# Redesigning a minibinder's contacts with a saccharopine dehydrogenase related protein

The target is a saccharopine dehydrogenase related protein from Lentilactobacillus, and the sequence shown may be only one domain of it.

Target sequence: MKKLLILNQQSPVVTALLPLLAQNDEVAVSVFQGDLQSAADYGNAIKNVDWLLSALGPNDVDLVFEALFDAIDEVGPAIQHFIMLSYAGIDDELTAPMTFPKVANRSEFIKQQRYAAKLVDESEIPYSIIRMGTLTSANQSNYQLYNEGSQMPNGRVSAKNVARLVEMALVNHKLVNQSVGIIDEAK

Starting binder, a 91-residue minibinder and the first baseline: MPRRPARLFVKRREDGSFVANVAIAGLPSAEMEIVNSPPDLEDEGALQILEAESPDGRRYRFEARLRLPPSALNDGDATFYAKPVRRLDAD

Every structure and every binding outcome described here is computed; none of it has been measured in a laboratory.

## 1. Tyr81Leu

Tyr81 sits on strand 6 of the binder. In the baseline it hydrogen-bonds to the target's Asp62 and lies against Asp62, Glu66 and Tyr115. The mutation to leucine keeps a greasy side chain but removes the ring and its hydroxyl.

The mutant scores below the baseline, a predicted loss, so Tyr81 stays. Leu81 still touches the target's Glu66 and Tyr115, but contact with Asp62 is gone. The likely reason is that leucine has no polar group to offer that acid.

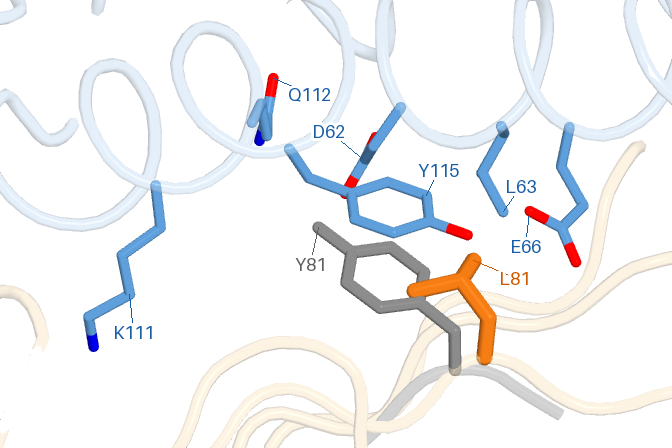
Close-up of Tyr81Leu, with the old side chain in gray, the new one in orange and target residues including Asp62, Glu66 and Tyr115 in blue. These views use one predicted model apiece and draw its polar contacts as dashes; the description keeps to bonds found in a majority of the models.

## 2. Leu73Gln

Leu73 is in a binder loop, where it rests on the target's Ile110, Lys111 and Arg114. The mutation to glutamine is close in size but swaps a greasy side chain for a polar one.

The model sees next to no difference between mutant and baseline, and the baseline is kept. Gln73 has only a faint contact with the target's Arg114. Small shifts elsewhere, such as binder Leu68 reaching the target's Lys118, may offset what is lost, though the contacts don't prove it.

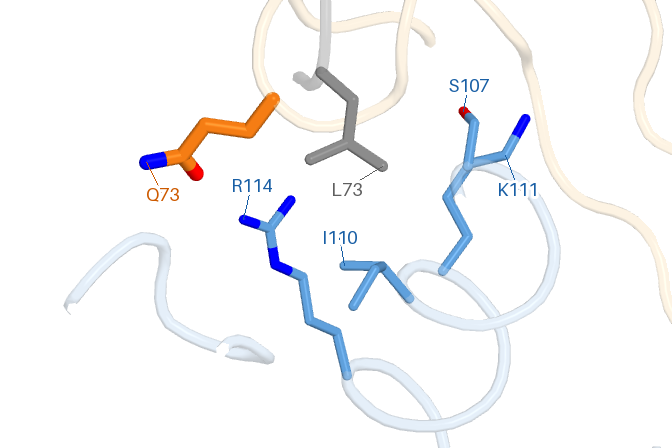
Close-up of Leu73Gln, with the target's Ser107, Ile110, Lys111 and Arg114.

## 3. Arg7Ile

Arg7, on strand 1 of the binder, forms salt bridges with the target's Asp60 and Asp62 and also lies against Asp62, Leu63 and Gln112. The mutation to isoleucine replaces a long, positively charged side chain with a shorter, greasy one.

This mutant is far less likely to bind, by the model, and Arg7 is retained. The prediction doesn't settle on a trustworthy placement, so no new contacts can be read. A plausible reason is that isoleucine leaves two target acids without their positive partner.

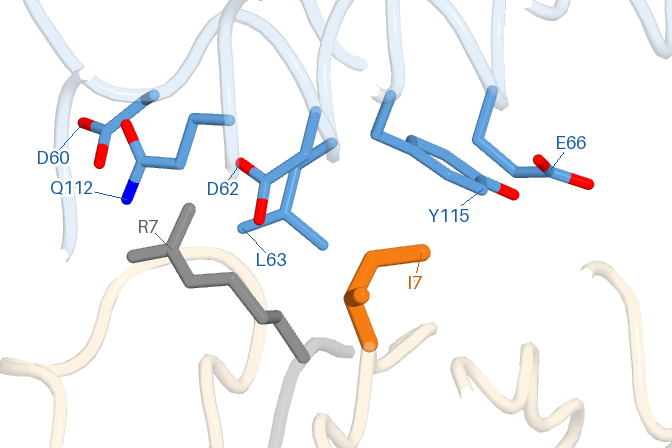
Close-up of Arg7Ile, with target residues including Asp60, Asp62, Leu63 and Gln112.

## 4. Asn21Met

Asn21 is on strand 2 of the binder, at the margin of the interface, with only a slight contact to the target's Glu108. The mutation to methionine trades a polar side chain for a longer, greasy one.

The predicted loss is large, and the baseline stands. The model gives no dependable pose for the mutant, so the fate of the Glu108 contact is unknown. So small a contact doesn't explain so large a drop, and the cause stays open.

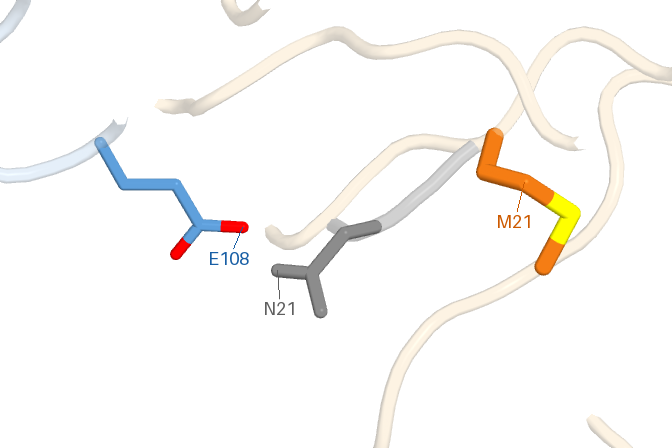
Close-up of Asn21Met, the variant laid onto the earlier design's pose, with the target's Glu108.

## 5. Arg7Ser

The mutation returns to Arg7, which pairs with the target's Asp60 and Asp62 and touches Leu63 and Gln112. Serine is polar, like arginine, but it is small and uncharged.

The modelled interaction gets much weaker, and Arg7 stays. Again the placement is too uncertain for contacts to be described. Since both the greasy isoleucine and the polar serine do badly here, polarity alone seems not to be enough; the positive charge, the reach, or both probably matter.

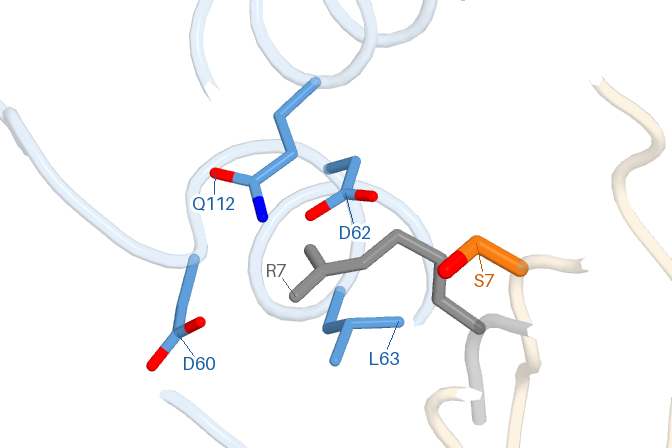
Close-up of Arg7Ser, with the target's Asp60, Asp62, Leu63 and Gln112.

## 6. Asp77Asn

Asp77 lies in a binder loop and forms a salt bridge with the target's Lys111. Asparagine has nearly the same size and shape but no negative charge, which makes this mutation a fairly clean test of charge.

It is predicted to impair binding, and Asp77 remains. Asn77 keeps only a marginal contact with the target's Lys111. Losing the attraction between opposite charges is the simplest explanation.

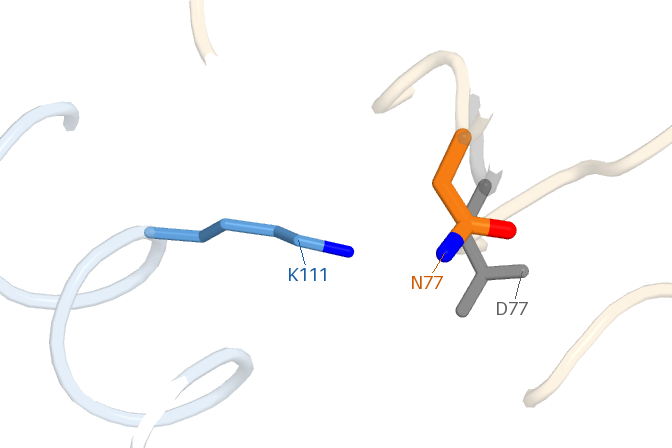
Close-up of Asp77Asn, with the target's Lys111.

## 7. Tyr81His

Here Tyr81, with its hydrogen bond to the target's Asp62 and its contacts with Glu66 and Tyr115, becomes histidine. The new side chain is still aromatic and polar, but smaller.

The mutant scores below the baseline, which is left unchanged. Its pose is not reliable enough to show what His81 touches. The smaller ring may fill the site less well, but with no clear contacts that is only a guess.

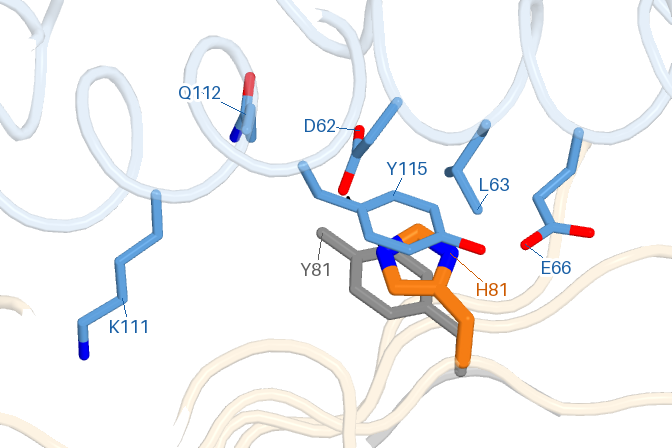
Close-up of Tyr81His, with target residues including Asp62, Glu66, Lys111 and Tyr115.

## 8. Tyr81Arg

The same tyrosine is now changed to arginine. With the target's Asp62 and Glu66 both next to Tyr81, a positive charge looks reasonable on paper, although the aromatic ring is given up.

By the model, binding becomes much less likely, so Tyr81 is kept. No confident arrangement emerges for Arg81. Nearby acids are evidently not sufficient for an arginine to be favored at this position, perhaps because the ring's contacts are lost.

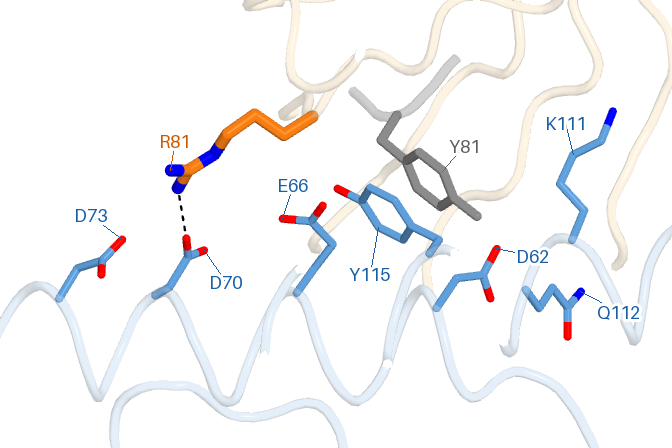
Close-up of Tyr81Arg, with target residues including Asp62, Glu66, Asp70, Lys111 and Tyr115.

## 9. Phe9Arg

Phe9, on strand 1 of the binder, lies against the target's Glu108 and Lys111, both charged. The mutation to arginine replaces the greasy ring with a long, positively charged side chain.

This one is a predicted gain, and Phe9Arg is carried forward into the new baseline. Arg9 forms a salt bridge with the target's Glu108 while still touching Lys111, and binder Arg7 now reaches Glu108 too. Some contacts disappear, including the hydrogen bond from binder Asp75 to the target's Ser107. Pairing with Glu108 probably outweighs these losses.

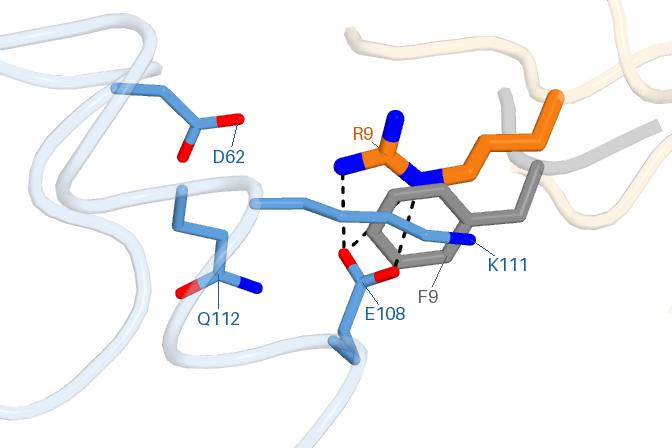
Close-up of Phe9Arg, with the target's Asp62, Glu108, Lys111 and Gln112.

## 10. Pro5Arg

Pro5 is in a loop near the start of the binder. In the current baseline it touches the target's Gln37 and Leu63. Arginine brings length and a positive charge in place of a compact, uncharged residue.

The mutant scores above the baseline, so Pro5Arg joins Phe9Arg in the design. Arg5 forms a salt bridge with the target's Asp70 and lies along Glu66 and Ala67, while binder Ala25 loses its contact with Leu63. The new attraction to an acid is the likely source of the improvement.

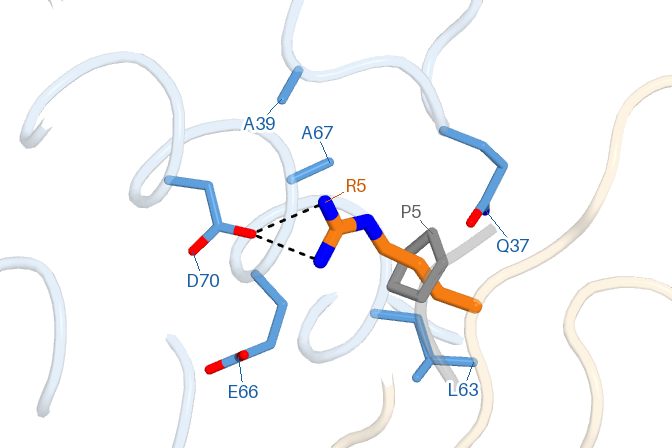
Close-up of Pro5Arg, with target residues including Gln37, Leu63, Glu66, Ala67 and Asp70.

## 11. Asp77Glu

In this baseline, binder Asp77 no longer holds a steady contact with the target. The mutation to glutamate keeps the negative charge and adds some length.

Predicted binding is essentially level with the baseline, and Asp77 is kept. Glu77 does form a salt bridge with the target's Lys111, yet the model gives it no visible credit. One possible reason is that binder Asp75 already places a negative charge near this lysine.

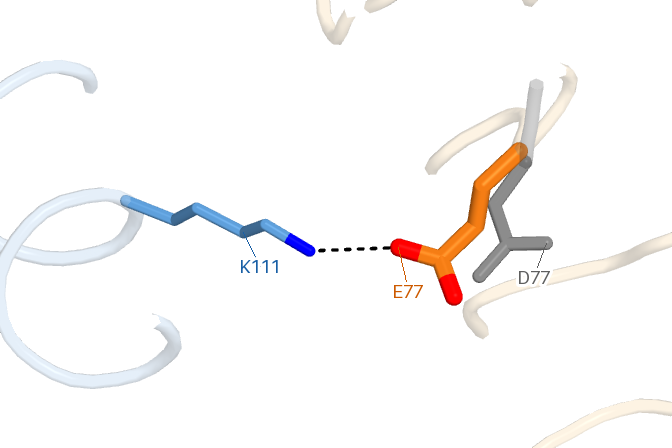
Close-up of Asp77Glu, with the target's Lys111.

## 12. Tyr81Met

Tyr81 now touches the target's Leu63 as well as Asp62, Glu66 and Tyr115, and it keeps its hydrogen bond to Asp62. Methionine is long and flexible, but it has neither ring nor hydroxyl.

The mutation is predicted to impair binding, and the tyrosine stays. Met81 still lies against Asp62, Glu66 and Tyr115, but the hydrogen bond is missing. Binder Arg9 gains a salt bridge with Asp62, though it also sits near the like-charged Lys111 of the target. As with leucine, greasy contact alone seems a poor substitute for tyrosine.

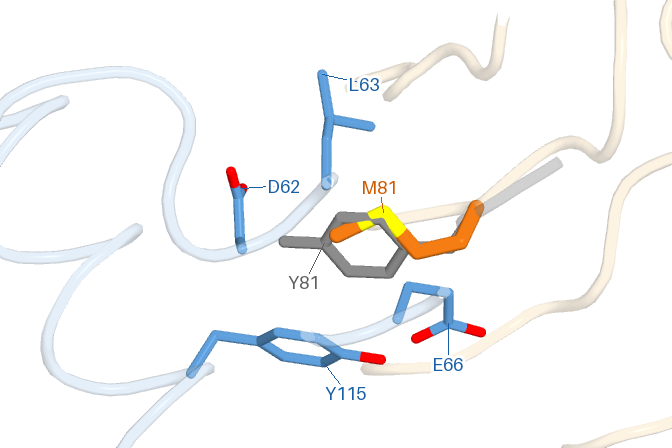
Close-up of Tyr81Met, with the target's Asp62, Leu63, Glu66 and Tyr115.

## 13. Arg7Phe

Arg7 now forms salt bridges with three target acids, Asp60, Asp62 and Glu108, and touches Gln112. Phenylalanine offers a large side chain, but a greasy, uncharged one.

A large predicted loss follows, and Arg7 is retained. The model can't place the mutant with confidence. Bulk without charge fares no better than isoleucine or serine did, which fits a need for a positive partner to these acids.

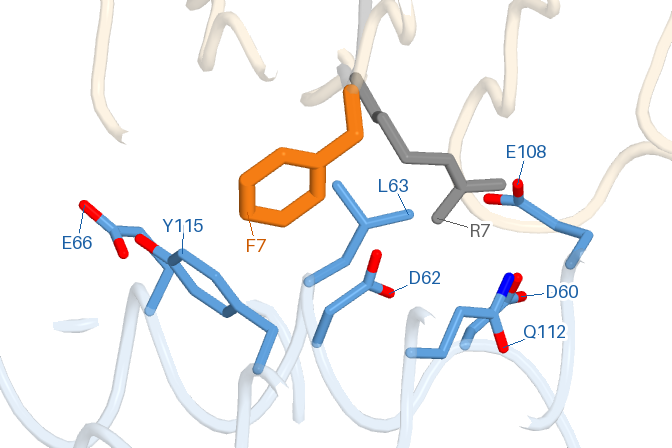
Close-up of Arg7Phe, with target residues including Asp60, Asp62, Glu108 and Gln112.

## 14. Arg67Leu

Arg67, on strand 5 of the binder, lies against the target's Tyr115. The mutation to leucine removes the positive charge and leaves a shorter, greasy side chain.

The modelled interaction gets weaker, so Arg67 remains. Leu67 still touches the target's Tyr115, which means the listed contacts don't account for the drop. Losing a positive charge near an acidic surface may contribute, but no direct pairing is seen to support that.

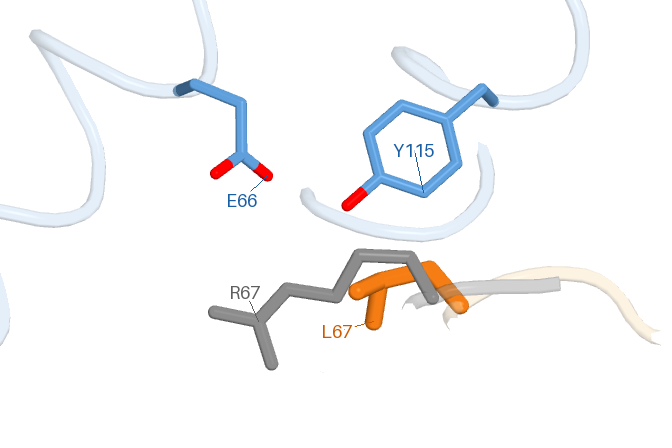
Close-up of Arg67Leu, with the target's Glu66 and Tyr115.

## 15. Lys83Ala

Lys83, on strand 6 of the binder, forms salt bridges with the target's Glu66 and Asp70 in the starting design. In the current baseline it has no steady contact with the target. Alanine cuts the side chain back to a small, uncharged stub.

The mutant is more likely to bind, by the model, and Lys83Ala is carried forward with Phe9Arg and Pro5Arg. Ala83 makes no steady contact either, so the contacts don't explain the gain. Perhaps a lysine with no partner is simply dispensable here, or it crowds the nearby positive Arg5.

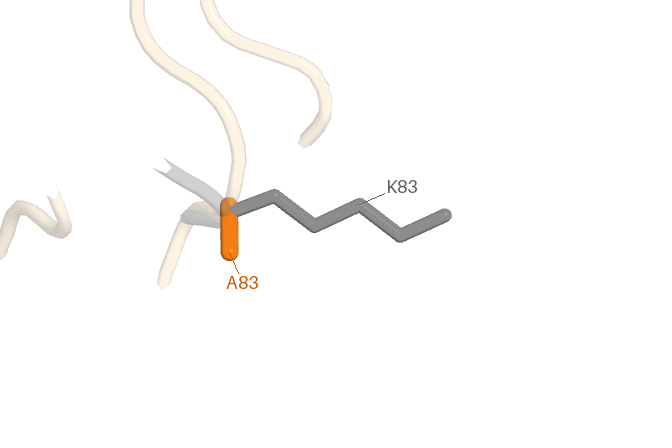
Close-up of Lys83Ala, where no target residue is close enough to be drawn.

## 16. Tyr81His

Histidine is tried again at position 81, this time on the updated baseline. Tyr81 still hydrogen-bonds to the target's Asp62 and touches Asp62, Leu63, Glu66 and Tyr115.

The prediction is a large loss, and Tyr81 stays. His81 touches the same four target residues, but its hydrogen bond goes to Glu66 instead of Asp62, and the binder's pose shifts. The lost bond to Asp62 may matter, although the shift makes it hard to assign a single cause.

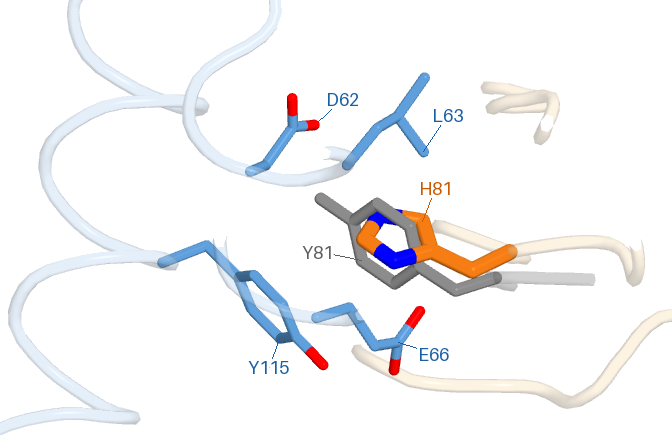
Close-up of Tyr81His on the updated baseline, with the target's Asp62, Leu63, Glu66 and Tyr115.

## 17. Tyr81Trp

With the baseline unchanged, Tyr81 becomes tryptophan, a larger aromatic residue that can still form a hydrogen bond.

It scores far below the baseline, which is therefore kept. Trp81 touches the same four target residues, but it hydrogen-bonds to Tyr115 rather than Asp62. Binder Arg5 loses its hydrogen bond to the backbone of the target's Gln37, and binder Arg67 loses Tyr115. The extra bulk may disturb these neighbors.

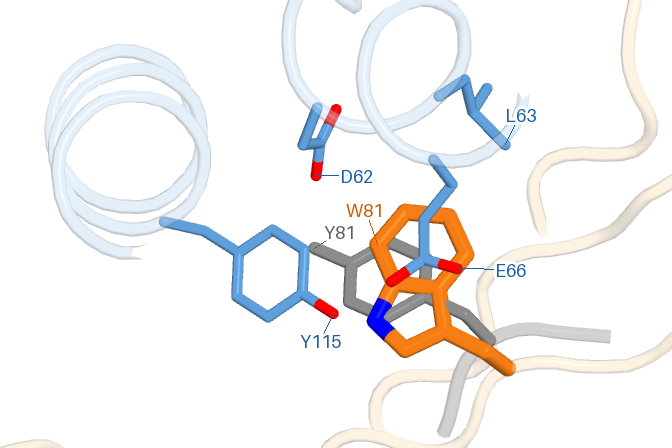
Close-up of Tyr81Trp, with the target's Asp62, Leu63, Glu66 and Tyr115.

The best design overall carries Phe9Arg, Pro5Arg and Lys83Ala, and it is predicted to bind far better than the starting design.

Final binder: MPRRRARLRVKRREDGSFVANVAIAGLPSAEMEIVNSPPDLEDEGALQILEAESPDGRRYRFEARLRLPPSALNDGDATFYAAPVRRLDAD

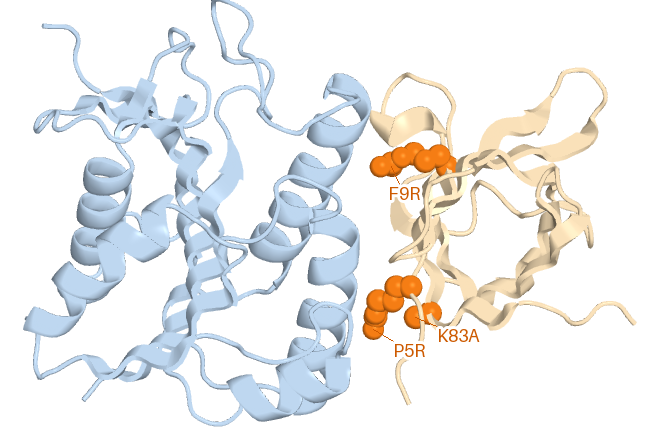
The whole final complex, with the target in pale blue, the binder in pale orange and the side chains that differ from the start as orange spheres.

## What this target wants from a binder

The predictions favor positive side chains facing the target's acids. Arg7 is the firmest example: it meets Asp60, Asp62 and Glu108, and isoleucine, serine and phenylalanine all score far worse. Arginine is also favored at position 9, near Glu108, and at position 5, near Asp70. Arg67 is better kept than changed to leucine, though the reason is unclear.

Charge is not a universal answer. Position 81 calls for tyrosine, which combines an aromatic ring with a hydrogen bond to the target's Asp62. Leucine, methionine, histidine, tryptophan and arginine all score lower, so greasy contact, a ring or a positive charge is not enough by itself.

Around the target's Lys111, a negative side chain is the sensible choice. Removing the charge at position 77 hurts in the starting design, while aspartate and glutamate score alike in a later one. Position 73 tolerates glutamine in place of leucine.

The predictions advise against uncharged residues at position 7, any tested replacement of Tyr81, and methionine at position 21, even though that last site barely meets the target. They also favor alanine over lysine at position 83 once arginines occupy positions 5 and 9; whether that holds without them is untested.